# Designing a minibinder against a nucleotidyltransferase domain protein

Our target was a nucleotidyltransferase domain protein from Eubacteriales.

Target sequence: MKMHSQEQIQTITKEIVDEVIQLLQENVYKIVLYGSYARGDFTKESDIDVLILLNCDKEQVMKYRKQISRLSSRIGLKNDVEVSLLLRDRETFEKQGDTLPFYKNVKKEGVALYE

Starting binder: SELRKRIYDYLKKAKDKAEYYINNDEEDTDKFIKNFKKALEKYKKELSKIKEEDKELYKAFAAIDVDEMPNVNDVLDTIIELRDALKRR

Computed backbone of the complex, before any changes:
């Protein structure tokens, strides 16, 4: 894996956003960068971590997982970086967002890529 | 810490397995899910013994409701959340 510049990361995240919107369209509520790239403490081995919040319910979220997994693999291979795309329904994120450590960290440190 | 490293190594392997099951539409996942739940309880107990040294990682494990984990997709989500907690120092 190679170290990417900030401009390369911005290009990759824009590609992620564009492809996710093309795939899921009006179902996308928000797309958030989190993890080491959002914090600024990434290394050359760090994943690009992205949370995709959907307007649909949990069962609908699950039917998109295989497509999203394939998308993350394709973009990751193209750009020589590991891409981690996490899907969540909006309701779960809002209900647990002030309670569970993961969601609290995303709310505190996340960088909105699409809203 | 040696516990953090063991958990990190386990979760990396578990993530690869979960993705394999999802990407190949594997239906025979019950044993994998059972073993993952068992591992979570084991690491939660080990973390509870040192929770003053790593409060945030213990909190992440304590927040997991294994009864809300019926399929491999839920396992993968849990793994991603726990790996995020592990990446924080």
């Amino acid at each position: 894996m190679k170290m990417h510049s900030q401009e390369q990361i911005q290009t990759i995240t824009k590609e992620i956003v564009d492809e996710v919107i093309q795939l899921l369209q009006e179902n996308v509520y928000k797309i958030v960068l989190y993890g080491s790239y959002a914090r600024g403490d990434f290394t050359k081995e760090s994943d690009i971590d992205v949370l995709i919040l959907l307007n649909c319910d949990k069962e609908q979220v699950m039917k998109y997982r295989k497509q999203i997994s394939r998308l993350s693999s394709r973009i990751g291979l193209k750009n020589d970086v590991e891409v981690s795309l996490l899907l969540r329904d909006r309701e779960t994120f809002e209900k647990q967002g002030d309670t569970l450590p993961f969601y609290k960290n995303v709310k505190k440190e996340g960088v909105a890529l699409y809203e | 810490s040696e516990l953090r490293k063991r958990i990190y190594d386990y979760l990396k392997k578990a993530k690869d397995k979960a993705e394999y099951y999802i990407n190949n539409d594997e239906e025979d996942t019950d044993k994998f899910i059972k073993n993952f739940k068992k591992a979570l309880e084991k690491y939660k107990k080990e973390l509870s013994k040192i929770k003053e040294e790593d409060k945030e990682l213990y909190k992440a494990f304590a927040a997991i409701d294994v009864d809300e984990m019926p399929n491999v997709n839920d396992v993968l989500d849990t793994i991603i959340e726990l790996r995020d907690a592990l990446k924080r120092r």

All structures and effects on binding were computed, and none was measured.

## 1. Positions 59 and 81

We began with arginine in place of the binder's Lys59 and glycine in place of Glu81, a pair predicted to be neutral. Lys59, on helix 3, had only grazed the target. On helix 4, glycine gave up a salt bridge to target Arg88 and most of the packing against target Phe102, suggesting that Glu81 was dispensable. The starting design remained the parent, our best so far.

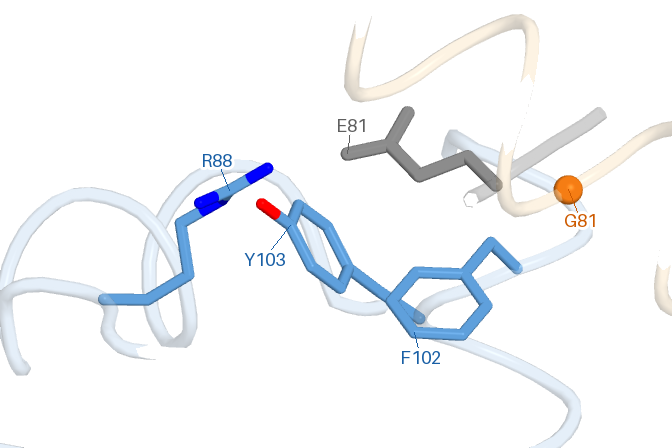
Glycine (orange) in place of Glu81 (gray), with target Arg88, Phe102 and Tyr103 in blue. Throughout, dashed lines are the polar contacts of just the one model drawn; the discussion ignores those that don't recur across predictions.

## 2. Position 71

Aspartate in place of Asn71 left predicted binding about the same, and was not kept. Both side chains merely brushed target Met62 from a binder loop, so the added charge had no evident partner.

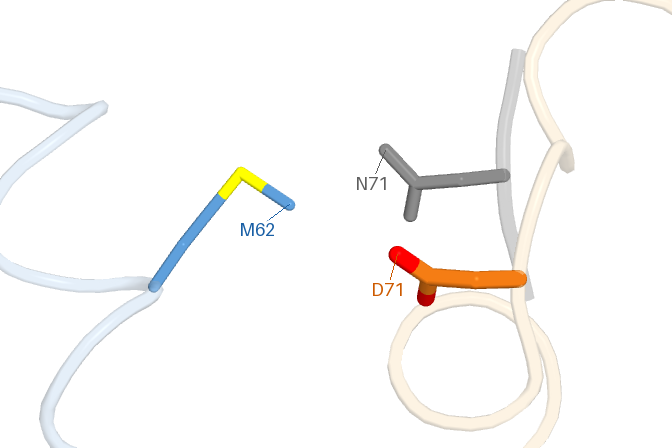
Aspartate in place of Asn71, beside target Met62.

## 3. Positions 59 and 84

With glutamate in place of Lys59 and tyrosine in place of Asp84, the design was expected to be a stronger binder, and became the parent. On helix 4, Asp84 had rested against target Phe102 alone. Tyrosine also reached target Tyr34, Gly35, Asn105 and Glu109, hydrogen-bonding to the last. Glu59 made no lasting contact, so the ring filling this partly aromatic site was the likelier cause, although the mutations were not tested separately.

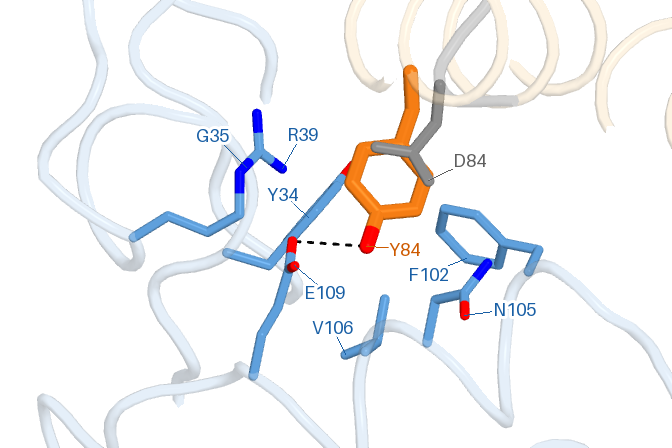
Tyrosine in place of Asp84, among target Tyr34, Gly35, Phe102, Asn105 and Glu109.

## 4. Positions 19, 81 and 83

Next came proline in place of Glu19, glycine in place of Glu81 and glutamine in place of Arg83, together predicted to be strongly deleterious. The binder could not be placed reliably. Proline and glycine may have destabilized helices 1 and 4, and glutamine could not reproduce Arg83's salt bridge to target Asp47.

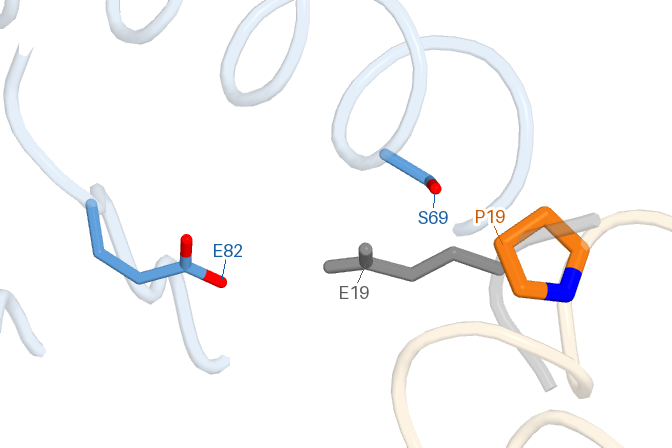
Proline in place of Glu19, overlaid on the parent's pose, with target Ser69 and Glu82.

## 5. Position 87

Arginine in place of Lys87 was predicted to be beneficial, and was carried forward. Near the end of helix 4, lysine had paired with target Asp47. Arginine hydrogen-bonded to the backbone of target Glu45, so its longer reach and extra donors probably suited this acidic loop.

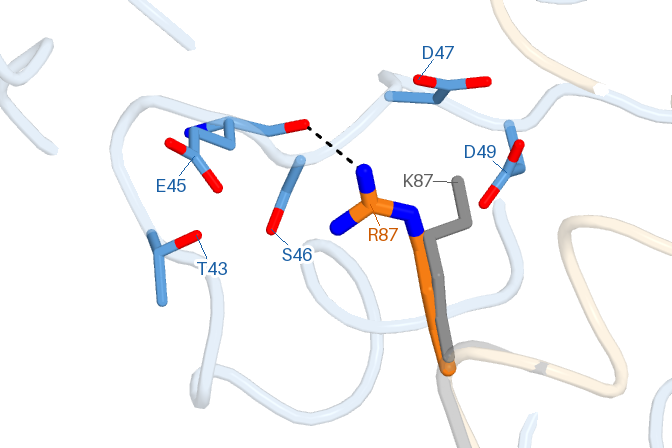
Arginine in place of Lys87, near target Glu45, Ser46 and Asp47.

## 6. Position 8

Alanine in place of Tyr8 gave a stronger predicted binder and a new parent. The tyrosine, on helix 1, had only skimmed target Glu45, and alanine made no persistent contact. Binder Arg87, however, now packed against target Ser46. Perhaps removing the ring let it settle against that loop.

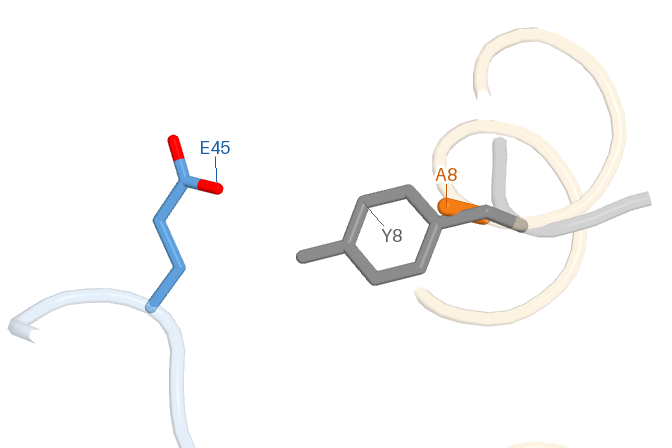
Alanine in place of Tyr8, with target Glu45.

## 7. Position 23

With glutamate in place of Asn23, the design was expected to be a much weaker binder. From helix 1, asparagine had hydrogen-bonded to Ser69, Arg70 and Ser73 on a target helix. Glutamate traded this network for a salt bridge to that arginine. An amide both donates and accepts hydrogen bonds, and a carboxylate apparently could not stand in for it.

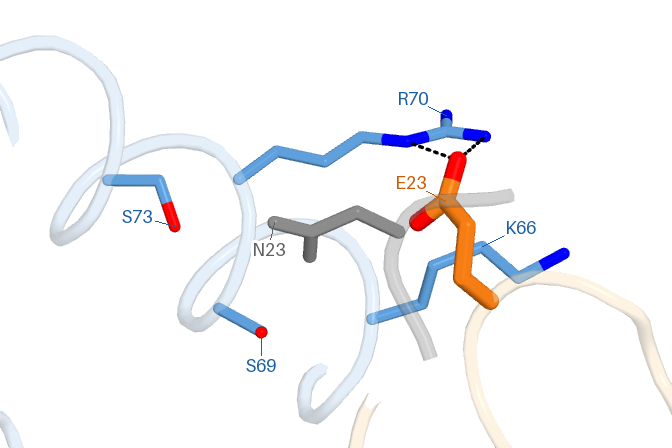
Glutamate in place of Asn23, facing target Ser69, Arg70 and Ser73.

## 8. Positions 15, 25 and 81

Methionine in place of Lys15, glutamate in place of Asp25 and aspartate in place of Glu81 were jointly predicted to be highly deleterious. No dependable complex emerged. Lys15, on helix 1, had bonded to target Glu82 and the backbone of target Val83, using an amino group that methionine lacks. The other mutations kept their charge but changed reach, possibly straining salt bridges. We could not apportion the blame.

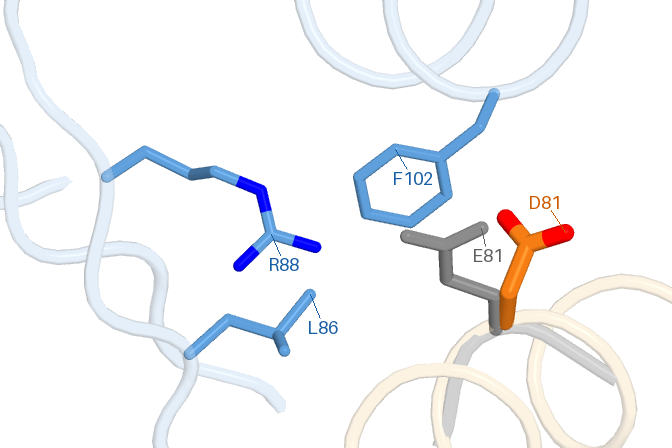
Aspartate in place of Glu81, overlaid on the parent's pose, with target Leu86, Arg88 and Phe102.

## 9. Position 19

On its own, proline in place of Glu19 was predicted to be deleterious. It removed a negative charge near target Glu82, but binder Asn23, one turn along, lost hydrogen bonds to target Ser69, Arg70 and Ser73. Proline probably distorted the helix that positioned this asparagine.

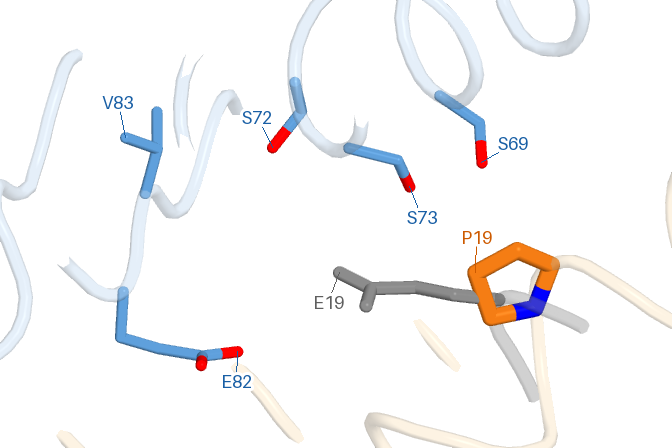
Proline in place of Glu19, near target Ser69, Ser73 and Glu82.

## 10. Position 23

Leucine in place of Asn23 was expected to make a weaker binder, leaving design 6 as the parent. Leucine still lay against target Arg70, but the hydrogen bonds vanished. Similar size was apparently not enough at this polar site, though the penalty was smaller than with glutamate.

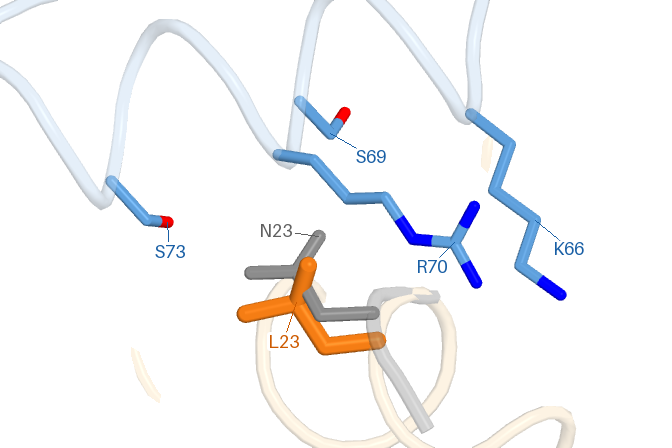
Leucine in place of Asn23, facing target Ser69, Arg70 and Ser73.

## 11. Positions 77, 81 and 87

Helix 4 then received lysine in place of Asp77, glutamine in place of Glu81 and threonine in place of Arg87. The combination was predicted to be beneficial, and all three were kept.

Look at the trade involved. Salt bridges to target Arg65, Arg88 and Asp47 disappeared, and Lys77 put a positive charge beside those two arginines. Meanwhile, Gln81 still packed against target Phe102, Thr87 hydrogen-bonded to target Arg39 through side chain and backbone, and the binder's own Arg88 gained a hydrogen bond to target Asn105. The new bonds may have outweighed the losses.

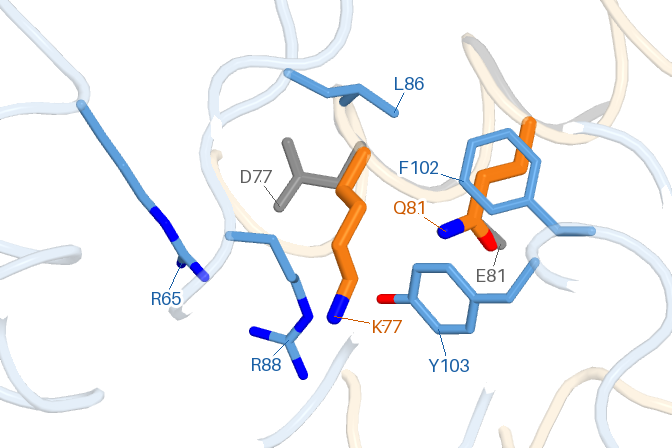
Lysine in place of Asp77 and glutamine in place of Glu81, with target Arg65, Leu86, Arg88 and Phe102.

## 12. Position 23

In this new parent, glutamate in place of Asn23 was again predicted to be strongly deleterious. This time no credible binding arrangement was found, consistent with a continuing need for the amide's hydrogen bonds.

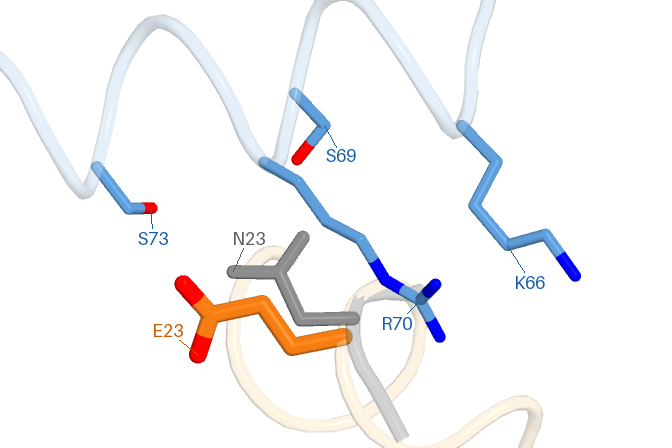
Glutamate in place of Asn23, overlaid on the parent's pose, with target Ser69, Arg70 and Ser73.

## 13. Position 87

Lysine in place of Thr87 was expected to yield a far weaker binder. Threonine had held target Arg39, and without it the binder's placement became uncertain. Yet earlier parents had tolerated lysine here. With Lys77 and Gln81 now present, the binder may have depended more on threonine, or become too positive for this arginine-rich surface.

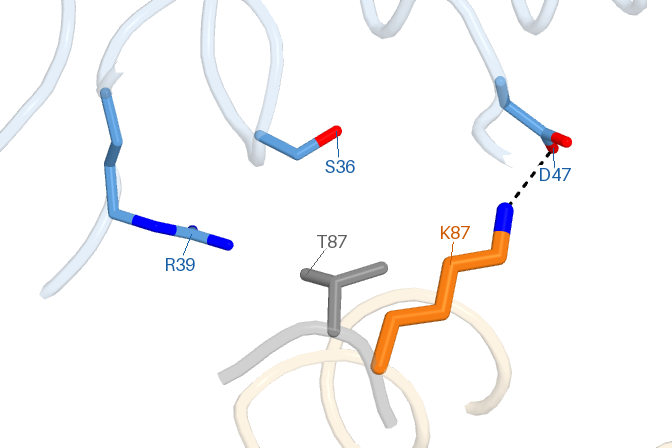
Lysine in place of Thr87, with target Ser36, Arg39 and Asp47.

## 14. Position 77

Aspartate in place of Lys77, a reversion, was predicted to be beneficial and gave us a new parent. Salt bridges to target Arg65 and Arg88 replaced the like-charge encounters, while packing against target Leu86 remained. Design 11 had therefore apparently advanced despite its lysine, through Gln81, Thr87 or both.

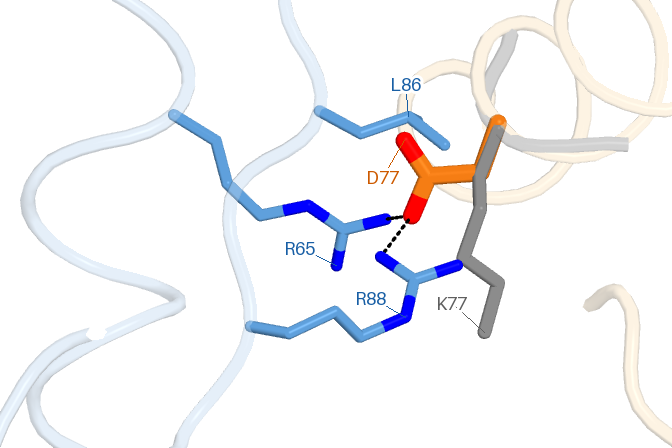
Aspartate in place of Lys77, beside target Arg65, Leu86 and Arg88.

## 15. Position 76

A much weaker binder was predicted with tyrosine in place of Leu76. This helix 4 leucine had scarcely reached target Ser69, and tyrosine added only glancing contacts with target Ser72 and Val83. Those contacts did not explain the loss; the binder's own packing may have suffered.

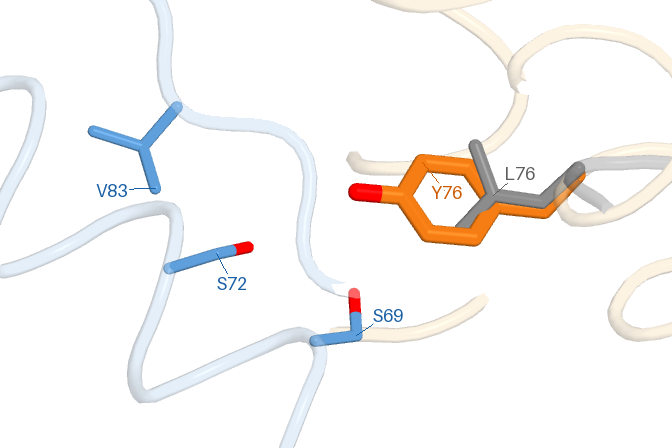
Tyrosine in place of Leu76, near target Ser69, Ser72 and Val83.

## 16. Positions 25, 77 and 84

Tyrosine in place of Asp25, phenylalanine in place of Asp77 and asparagine in place of Tyr84 were together predicted to be severely deleterious. Loop position 25 lost its salt bridges to target Lys66 and Arg70. Phe77 gained packing, including against target Phe102 and Tyr103, but surrendered its salt bridges too. Asn84 hardly reached the site tyrosine had filled. Any of these losses could have contributed.

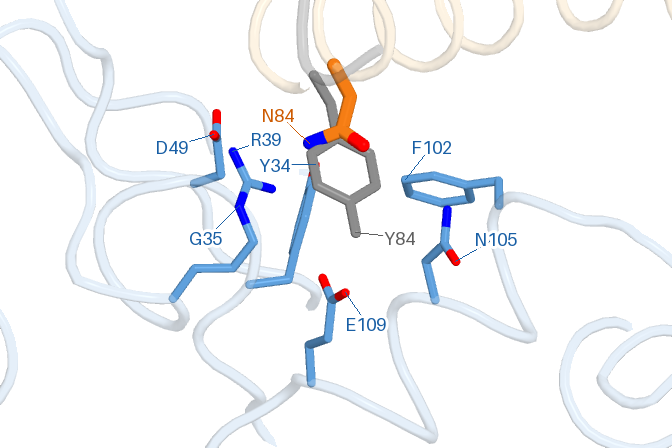
Asparagine in place of Tyr84, among target Tyr34, Gly35, Phe102 and Glu109.

## 17. Positions 56 and 76

With glutamine in place of Glu56 and valine in place of Leu76, the design was expected to be a far weaker binder. Position 56, on helix 3, lost a faint contact with target Asn105, as did position 76 with target Ser69. Binder Lys15 and Asn23 also lost bonds to the target's backbone. Valine, shorter and less suited to helices, may have shifted the fold, but neither mutation was isolated.

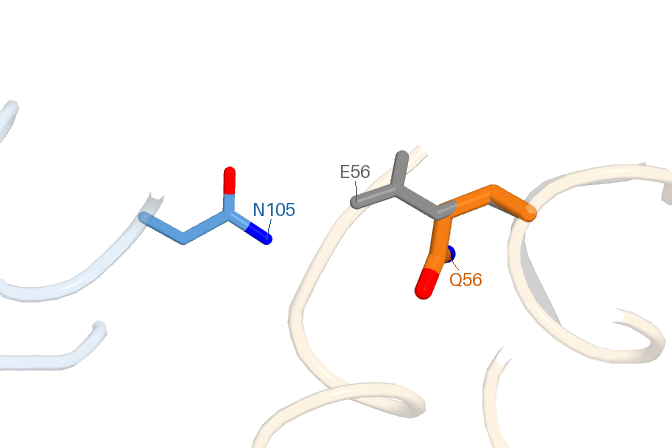
Glutamine in place of Glu56, with target Asn105.

## What this target wants from a binder

Design 14 was the best overall, and was expected to be a far stronger binder than the start. It carried five changes: Ala8, Glu59, Gln81, Tyr84 and Thr87.

Final binder: SELRKRIADYLKKAKDKAEYYINNDEEDTDKFIKNFKKALEKYKKELSKIKEEDKELYEAFAAIDVDEMPNVNDVLDTIIQLRYALTRR

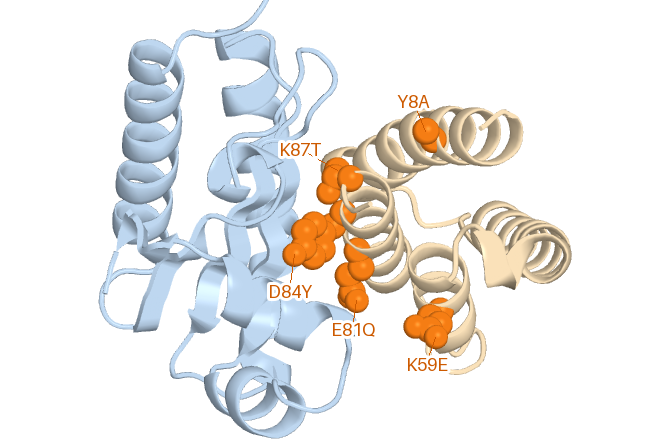
The final complex, with the target pale blue, the binder pale orange and side chains that differ from the start as orange spheres.

On the binder's helix 1, the predictions favored a small residue at 8 and a hydrogen-bonding amide at 23. On helix 4, they favored aspartate at 77, facing two target arginines. With evidence from combined mutations, they also favored tyrosine at 84 in the partly aromatic site, and neutral glutamine at 81 together with threonine at 87. Binder Lys15, Asp25 and Arg83 supplied complementary charges, though none was tested alone.

The predictions argued against proline at 19, glutamate or leucine at 23, and lysine at 87 once the acids at 77 and 81 were gone. They also favored leaving binder Leu76 alone, even though it hardly met the target.